# Side-chain replacements in a nanobody directed at alkyl hydroperoxide reductase E

The target was alkyl hydroperoxide reductase E from Actinomycetota.

Target sequence: MTSSPAPGDPAPDFTLPDTHGTPTTLSDLRGTPVLVVFVPFAFSGTCTGELCALRDNIEDFETAGVRLLVISTDAVFTLKAWQAAEGYQFDLLSDFWPHGAVARQYGVLDEDAGHALRGSFLIDGDGIVRWSVVNPRGQARDLEDYRRAVEEI

Starting nanobody, numbered sequentially along the chain: QVQLVESGGGMVQPGGSLRLSCAASGFTVSSYQMHWVRRAPGKGPEWVSTIMPRTGSIYYADSVKGRFTISRDNAKNTLYLQMNSLKPEDTALYYCAKNVLRTYGRPLEGAYWGQGTQVTVSS

Backbone model:
Amino acid sequence: MTSSPAPGDPAPDFTLPDTHGTPTTLSDLRGTPVLVVFVPFAFSGTCTGELCALRDNIEDFETAGVRLLVISTDAVFTLKAWQAAEGYQFDLLSDFWPHGAVARQYGVLDEDAGHALRGSFLIDGDGIVRWSVVNPRGQARDLEDYRRAVEEI
Amino acid sequence: QVQLVESGGGMVQPGGSLRLSCAASGFTVSSYQMHWVRRAPGKGPEWVSTIMPRTGSIYYADSVKGRFTISRDNAKNTLYLQMNSLKPEDTALYYCAKNVLRTYGRPLEGAYWGQGTQVTVSS
């Protein structure tokens, strides 16, 4: 339960609200590869830097046919404010309640601190994890690693 | 301008076969993620199959896996759906779709759709 899904594993399913409160369910996205990106906190410098890199290079993911879903334990309105402030065109999903339940399913909830670790999971059109990385809170993920991973999907 | 024209639908008995075509103009089919989507009477759109542009990876909905085959002919710029062992549940208006941008939508919300081609499976 606390282990992250490894390449070859089915991705745990989830339903989380987007910044408008609309449910997004992972299993509804079959046929489209999905990159799930967990972040610790909205508005933090490191998280903002990582998402700005994704925003500024969105064409790499669009060309590869990969949909981005960013998940944190922040509430919907916090994520909405962050999305508006930074102009993110990809979805931000709230794992606020039950608190961190999806991050826990993916083995990336820091149970003591109550936020997600920097876990990313590339999920193919059949719902199978093909690539993953899990970094501690203080270590940003590298955009080039995303590019390499999506090249194979 | 981007255009998608579906054809090849019709009436068949259960167990029958049909091959749907989607003739594309204004873009190269092999350069984009392409989908088949269907809308059954009284239901919303249902994703059927996807073919990826670069890798050619193919995905199917569980309800059609083993019975339907997506393919493309790059020389004719055409997407196909071979449908075998058809069931009454496959009755629907079938559309091909192109995803132009990776917005916040699902594959079923692609930027461009054809007019659709009707498939009716009844005894």
């Amino acid at each position: 339960m606390t282990s992250s899904p490894a390449p070859g594993d089915p991705a745990p399913d989830f339903t989380l609200p987007d910044t408008h409160g609309t449910p997004t369910t992972l299993s509804d996205l079959r046929g489209t590869p999905v990159l799930v990106v967990f972040v610790p906190f909205a508005f933090s410098g490191t998280c903002t830097g990582e998402l700005c890199a994704l925003r500024d290079n969105i064409e790499d993911f669009e060309t590869a046919g990969v949909r981005l879903l960013v998940i944190s334990t922040d509430a919907v309105f916090t994520l909405k404010a962050w999305q508006a402030a930074e102009g993110y065109q990809f979805d931000l999903l709230s794992d606020f309640w039950p608190h961190g339940a999806v991050a826990r399913q993916y083995g990336v909830l820091d149970e003591d601190a109550g936020h997600a670790l920097r876990g990313s999971f590339l999920i193919d059109g059949d719902g199978i994890v093909r690539w993953s990385v899990v970094n501690p809170r203080g270590q940003a993920r590298d955009l080039e690693d995303y590019r390499r991973a999506v090249e194979e999907i | 301008q981007v255009q998608l024209v579906e054809s090849g639908g019709g009436m068949v008995q259960p167990g029958g076969s049909l091959r749907l075509s989607c003739a594309a103009s204004g873009f190269t089919v092999s350069s984009y993620q392409m989908h088949w989507v269907r809308r059954a009477p009284g239901k919303g759109p249902e994703w059927v199959s996807t073919i990826m542009p670069r890798t050619g990876s193919i995905y199917y909905a569980d309800s059609v896996k083993g019975r339907f085959t997506i393919s493309r002919d790059n020389a004719k710029n055409t997407l196909y759906l071979q449908m075998n062992s058809l069931k009454p549940e496959d009755t629907a208006l079938y559309y091909c779709a192109k995803n132009v941008l990776r917005t916040y939508g699902r594959p079923l919300e692609g930027a461009y759709w054809g007019q659709g081609t009707q498939v009716t499976v009844s005894s």

All structures and effects described here were predicted by computation, and none was measured in the laboratory.

## 1. P53E + R54M + Y59W + R102S

Predicted affinity decreased sharply when P53E + R54M + Y59W + R102S was introduced into the starting design. Originally, binder R54 had hydrogen-bonded to the backbone of target E151, Y59 had rested against target G31 and D124 to D126, and R102 had engaged target E62. The mutant could not be placed reliably. Removing arginines beside acidic target residues while adding a glutamate may have made the charges less complementary.

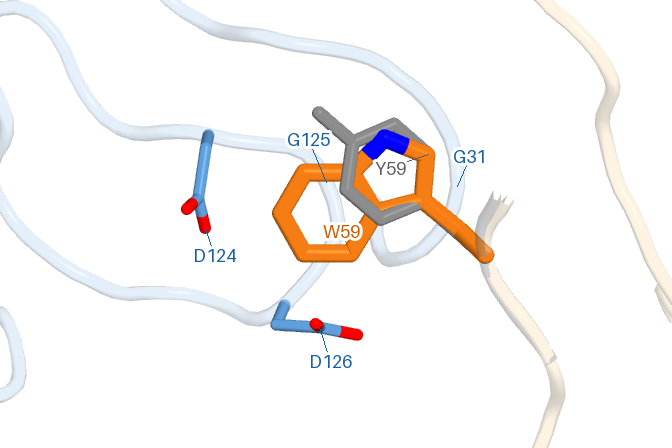
Y59W beside target G31, D124, G125 and D126, overlaid on the earlier pose, with the old side chain gray, the new one orange and target residues blue. Here and below, any dashes link polar atoms that lie close in one sampled model; a bond that most other predictions lack is treated as absent in the text.

## 2. L101T + Y104D

The L101T + Y104D mutant was predicted to bind far more weakly than the starting design. In the binder's CDR3, L101 had only grazed target E62, whereas Y104 had formed hydrogen bonds with target R67 and Y88 and lain against Q89 and F90. No dependable complex emerged. Exchanging that broad ring for a short, charged side chain seemed the likelier cause.

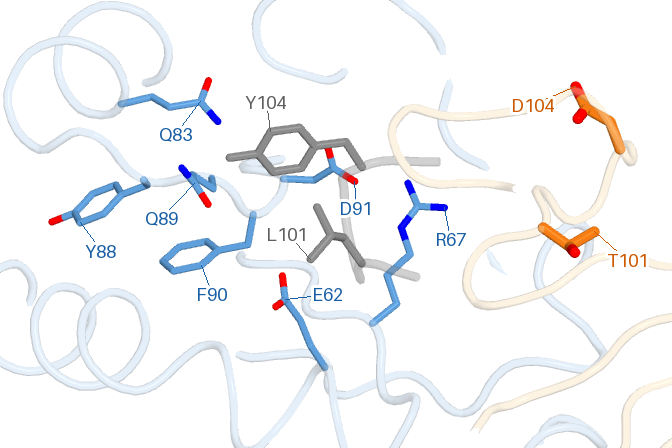
Y104D and L101T overlaid on the earlier pose, near target E62, R67, Y88, Q89 and F90.

## 3. T55F + L101F + R102H + R106K

With T55F + L101F + R102H + R106K, predicted affinity fell steeply. Binder T55 had hydrogen-bonded to the backbone of target I153, R102 had contacted target E62, and R106 had formed a salt bridge with target D28. Phenylalanine lacks threonine's hydroxyl and histidine is mostly uncharged, so polar interactions may have suffered, although the mutant's position was too uncertain to tell.

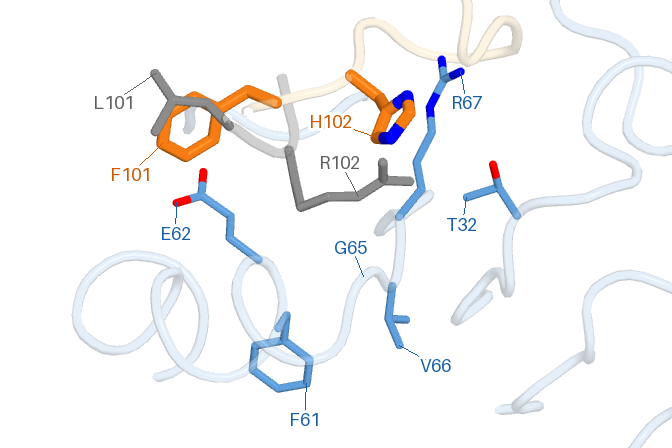
R102H and L101F overlaid on the earlier pose, near target E62, G65, V66 and R67.

## 4. T103S + R106K

T103S + R106K increased predicted affinity, and this mutant became the working design. Binder residue 103 traded a faint contact with target R67 for one with Q89. R106 had lain against target D28 and L29, but K106 found no lasting partner, and the salt bridge to D28 disappeared. These contacts did not explain the gain.

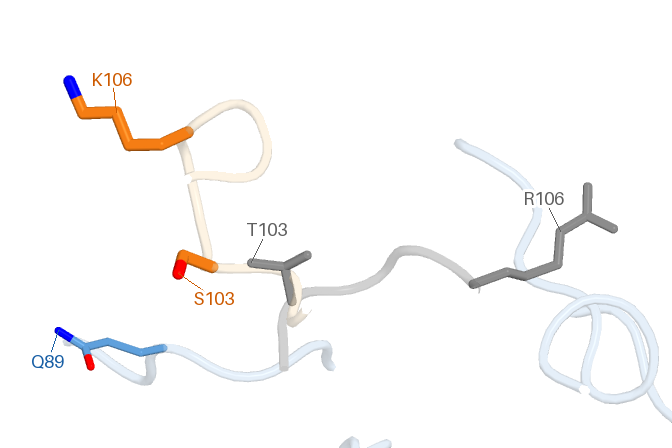
R106K and T103S with target Q89, the old binder overlaid on the new pose.

## 5. S31K + S57R + Y59A + R102L

Compared with the working design, S31K + S57R + Y59A + R102L was predicted to bind much more weakly. Binder S31 had made no stable contact, while S57 and R102 had only brushed the target. Y59, however, had covered target D124 to D126, a surface that alanine would be too small to span. Its loss was a plausible cause, though no reliable structure was available to support this.

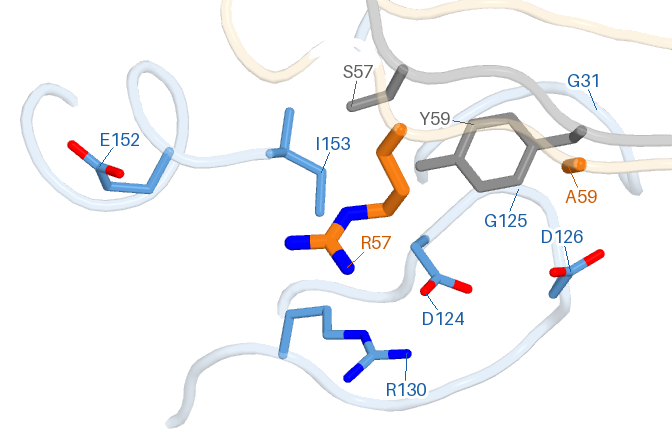
Y59A and S57R near target G31, D124, G125, D126 and I153.

## 6. T50N + P53L + S57M + G105Q

A large decrease in predicted affinity followed T50N + P53L + S57M + G105Q. Of these binder residues, only T50 had been firmly engaged, sitting against target G31 and hydrogen-bonding to its backbone. The mutant had no well-defined placement. Besides disturbing that contact, the replacements may have reshaped CDR2 and CDR3, since proline restricts the backbone and glycine permits unusual turns.

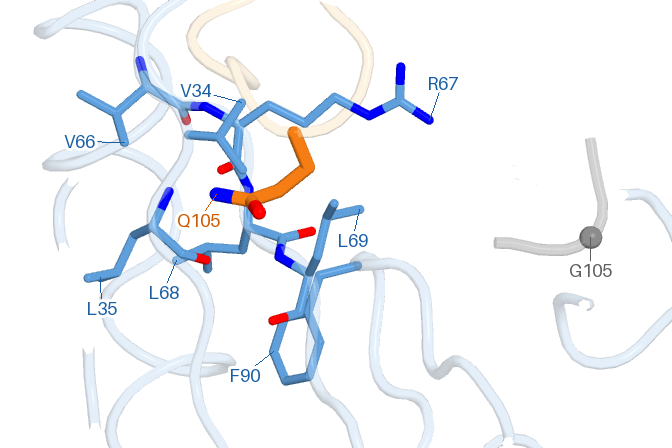
G105Q overlaid on the earlier pose, near target V66, R67, L68 and F90.

## 7. Q33L + M52L + I58T + Y104R

The mutant carrying Q33L + M52L + I58T + Y104R was predicted to bind more tightly and became the working design. Binder L33 gave up glutamine's hydrogen bond to target G65 but lay against both T32 and G65. L52 stayed on target P33 while leaving G65, and residue 58 remained without a partner. Whereas Y104 had by now only skimmed target Q89 and F90, R104 hydrogen-bonded to target H20.

Elsewhere, binder P53 settled against target A64 and G65, L101 reached target G65, and T50 lost its hydrogen bond. Leucines may have suited this patch of small residues and proline, but no replacement could be credited alone.

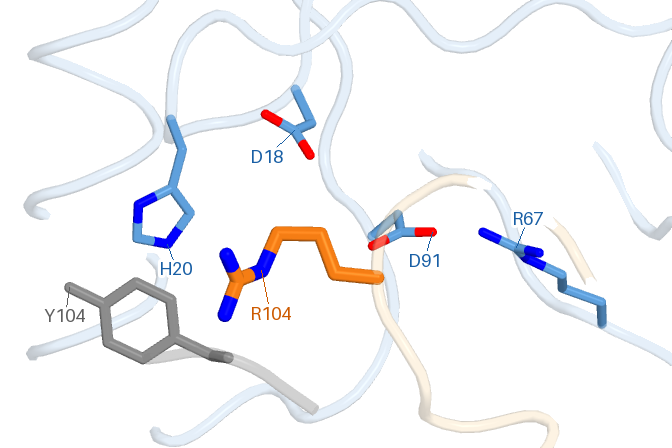
Y104R near target D18, H20, R67 and D91, the old binder overlaid on the new pose.

## 8. V29I + S57N

Predicted affinity dropped greatly with V29I + S57N. Binder residue 29 had no persistent contact in either form. S57 had lightly touched target I153, whereas N57 hydrogen-bonded to target E62. The nanobody also shifted, separating binder R54, Y59 and L101 from target A64, G31 and G65, respectively. The new hydrogen bond apparently came at the expense of the wider fit.

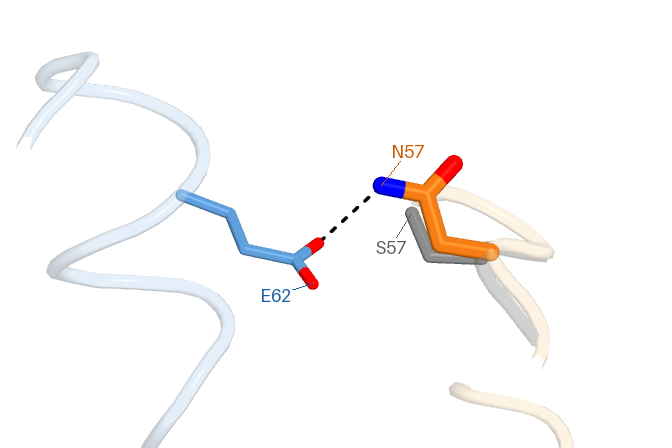
S57N with target E62, the old binder overlaid on the new pose.

## 9. V29I + N99Q + L108I + E109D

Predicted affinity rose with V29I + N99Q + L108I + E109D, and all four replacements entered the working design. None of the new side chains contacted the target consistently, and binder N99's slight contact with target T32 vanished. Binder K106 now leaned on target D28, while L101 left target G65. The benefit may have been indirect, through the shape of CDR3. Because V29I was tolerated here, S57N became the likelier source of the preceding loss.

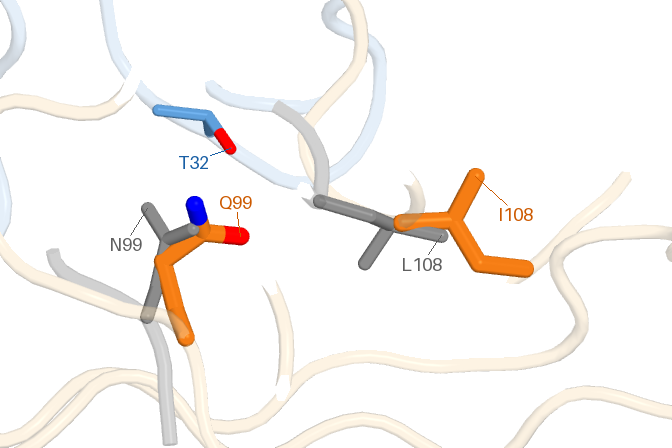
N99Q and L108I with target T32.

## 10. L52M + G105S

L52M + G105S was predicted to bind far more weakly than the new working design. Locally, little was lost: binder M52 kept target P33 and added I153, and S105 preserved the backbone hydrogen bond to target R67. However, binder Y59 no longer rested on target G31, nor R102 on target E62 and Q89. Methionine had been accommodated in earlier designs, which cast some suspicion on the serine without isolating it.

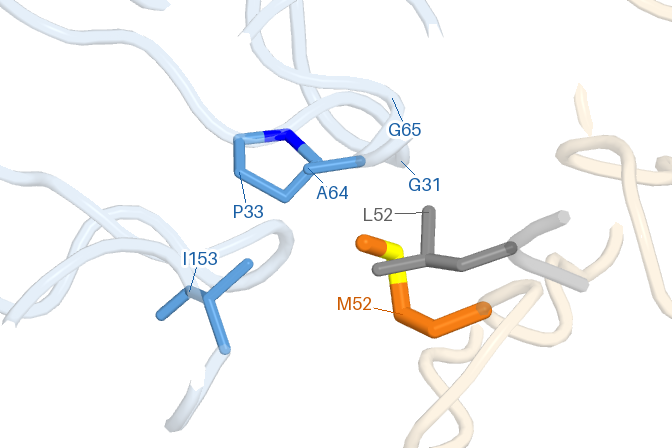
L52M near target G31, P33, A64, G65 and I153.

## 11. L33F + T50I + Y59N + G105Y

Combining L33F + T50I + Y59N + G105Y greatly decreased predicted affinity. Binder L33 had fitted against target T32 and G65, T50 and Y59 had shared target G31, and the G105 backbone had bonded to target R67. No trustworthy arrangement was found for the mutant. The new rings may have crowded close contacts, while asparagine offered less surface than tyrosine to target D124 to D126.

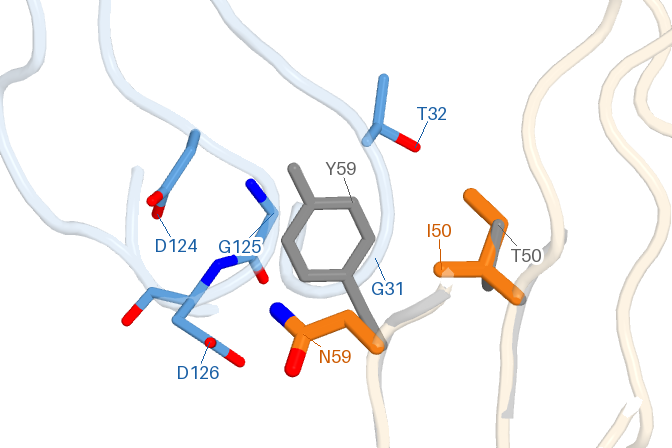
Y59N and T50I overlaid on the earlier pose, near target G31, T32 and D124 to D126.

## 12. L52F + Y59R

Much weaker binding was predicted for L52F + Y59R. Binder L52 had met target P33, and Y59 had spanned target G31 and D124 to D126, but their successors could not be located with confidence. Although arginine might seem a natural partner for aspartates, this glycine-containing surface may have preferred a flat ring. Alternatively, phenylalanine may have been too bulky beside target P33.

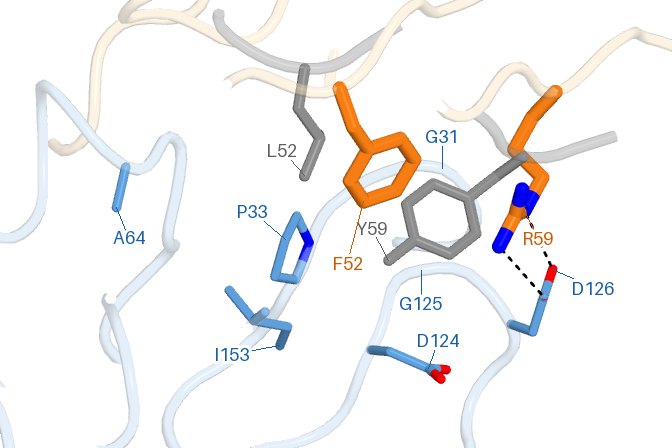
Y59R and L52F near target G31, P33 and D124 to D126.

## 13. T50I + Y59I

The pair T50I + Y59I lowered predicted affinity severely. Both original binder residues had lain against target G31, and the mutant lacked a credible binding mode. Isoleucine is larger than threonine and cannot reproduce tyrosine's flat face, and both hydroxyls were removed. Nonpolar character alone therefore seemed insufficient at this patch.

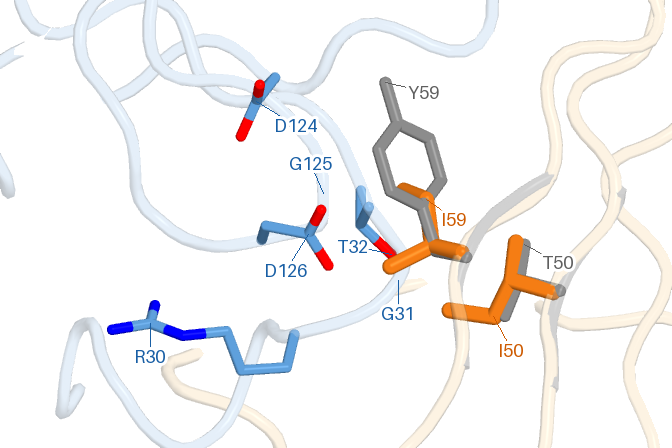
Y59I and T50I overlaid on the earlier pose, near target R30, G31 and D124 to D126.

## 14. P53H + S103N + R104Y + P107G

For P53H + S103N + R104Y + P107G, predicted affinity decreased by a wide margin. In the working design, binder R104 formed a salt bridge with target D18 and lay against H20. P53 contacted target A64 and G65, P107 contacted target L29, and S103 was peripheral. The mutant's orientation was unresolved. Losing the charge pair, or the shape and rigidity of the prolines, could have been responsible.

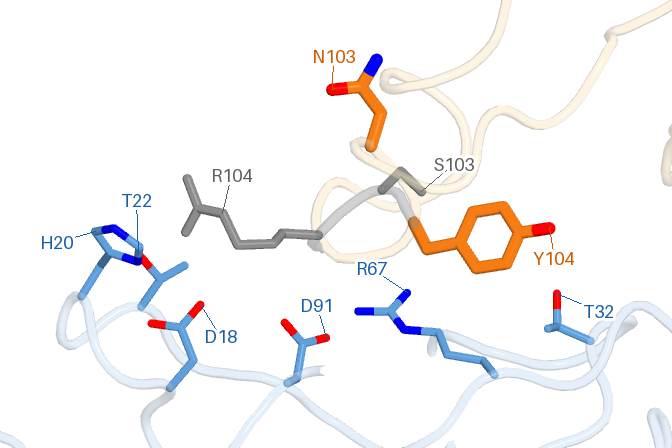
R104Y and S103N overlaid on the earlier pose, near target D18, H20, R67 and D91.

## 15. R54Y + G105W

The R54Y + G105W mutant was expected to bind much more weakly. Binder R54 had stretched along target A64 and E151 and hydrogen-bonded to the V150 backbone, while G105 had bonded through its own backbone to target R67. No convincing complex was obtained. Tyrosine may have lacked the charge and flexibility for this site, and tryptophan may have obstructed the close approach of CDR3.

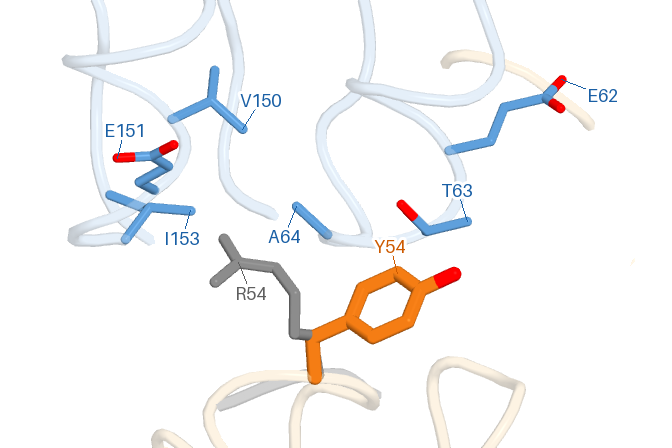
R54Y overlaid on the earlier pose, near target A64, V150 and E151.

## 16. L33F + L52Y + S103A + P107Q

Introducing L33F + L52Y + S103A + P107Q caused a steep decrease in predicted affinity. The binder's leucines had covered target T32, P33 and G65, P107 had met target L29, and S103 had made only glancing contacts. The new contacts could not be assigned. As in mutants 11 and 12, aromatic residues at 33 or 52 accompanied a large loss, suggesting limited room.

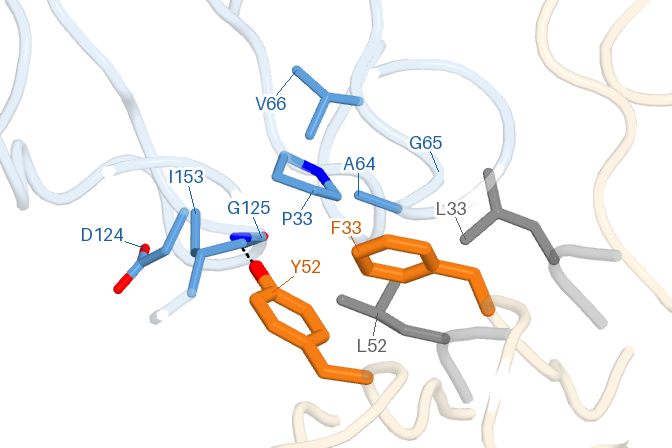
L52Y and L33F near target P33, A64, G65 and V66.

## 17. I29V + Q99N + K106R + I108V

I29V + Q99N + K106R + I108V left predicted affinity essentially unchanged, and the working design was retained. Binder residues 29, 99 and 108 still had no regular partners, and R106 lay against target D28 as lysine had. Binder L101 gained contact with target G65 and V66 without a net benefit. These conservative replacements appeared to be tolerated, at least together.

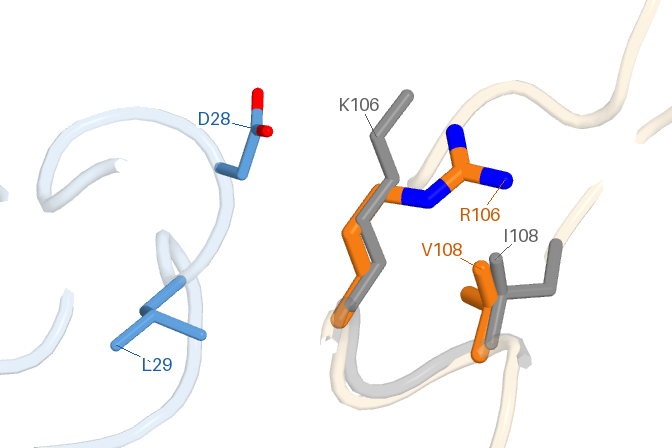
K106R and I108V with target D28 and L29.

## 18. L33D + R104K

With L33D + R104K, the nanobody was predicted to bind far more weakly, so neither replacement was kept. Binder L33 had rested on target T32 and G65, and R104 had engaged target D18 and H20. The mutant could not be positioned reliably. Burying aspartate in place of leucine was probably costly, and lysine, though still positive, may have lacked arginine's reach and flat end group.

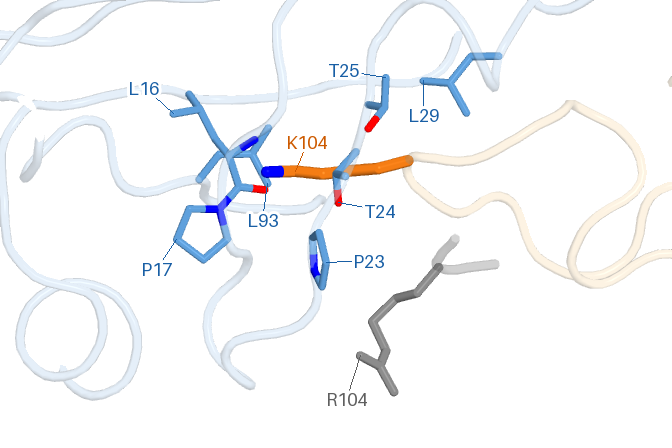
R104K overlaid on the earlier pose, near target L16, P17, P23, T24 and T25.

## The resulting design and the target's preferences

The best design overall was mutant 9: QVQLVESGGGMVQPGGSLRLSCAASGFTISSYLMHWVRRAPGKGPEWVSTILPRTGSTYYADSVKGRFTISRDNAKNTLYLQMNSLKPEDTALYYCAKQVLRSRGKPIDGAYWGQGTQVTVSS

It combined T103S + R106K, Q33L + M52L + I58T + Y104R and V29I + N99Q + L108I + E109D. It was predicted to bind far more tightly than the starting nanobody, although confidence in its modelled interface was only moderate.

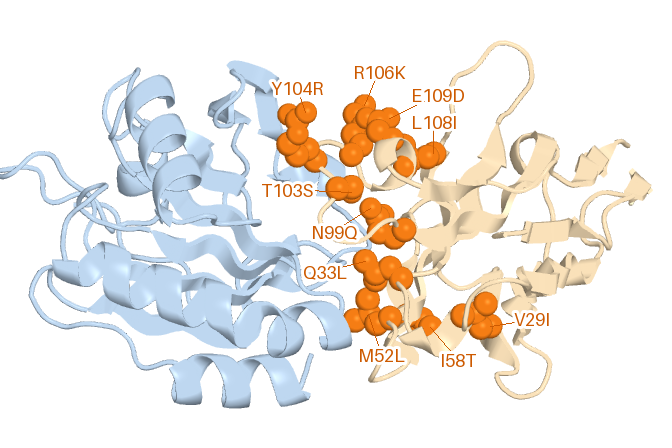
The whole final complex, with the target pale blue, the binder pale orange and side chains that differ from the start as orange spheres.

Because every mutant carried several replacements, preferences at single positions remained inferences. At the centre of the interface, the predictions favored modestly sized binder side chains against target G31 to P33, A64 and G65: leucine at 33 and 52, threonine at 50 and proline at 53. They also favored tyrosine at 59, over target G31 and D124 to D126. The unvaried framework contributed through W47, against target R30 and G31, and K65, paired with target D126.

Around this centre, the favored binder had arginines at 54, 102 and 104, facing target E151, E62 and D18, respectively. It kept T55 for a hydrogen bond to target I153, G105 for a backbone bond to target R67, and P107 against target L29. Either lysine or arginine appeared acceptable at 106, beside target D28.

The predictions disfavored combinations that replaced binder Y59 or G105, removed the prolines at 53 or 107, placed aromatic rings at 33 or 52, or introduced acidic residues at 33, 53 or 104. They also argued against gaining a local contact, as N57 did, at the cost of the surrounding fit.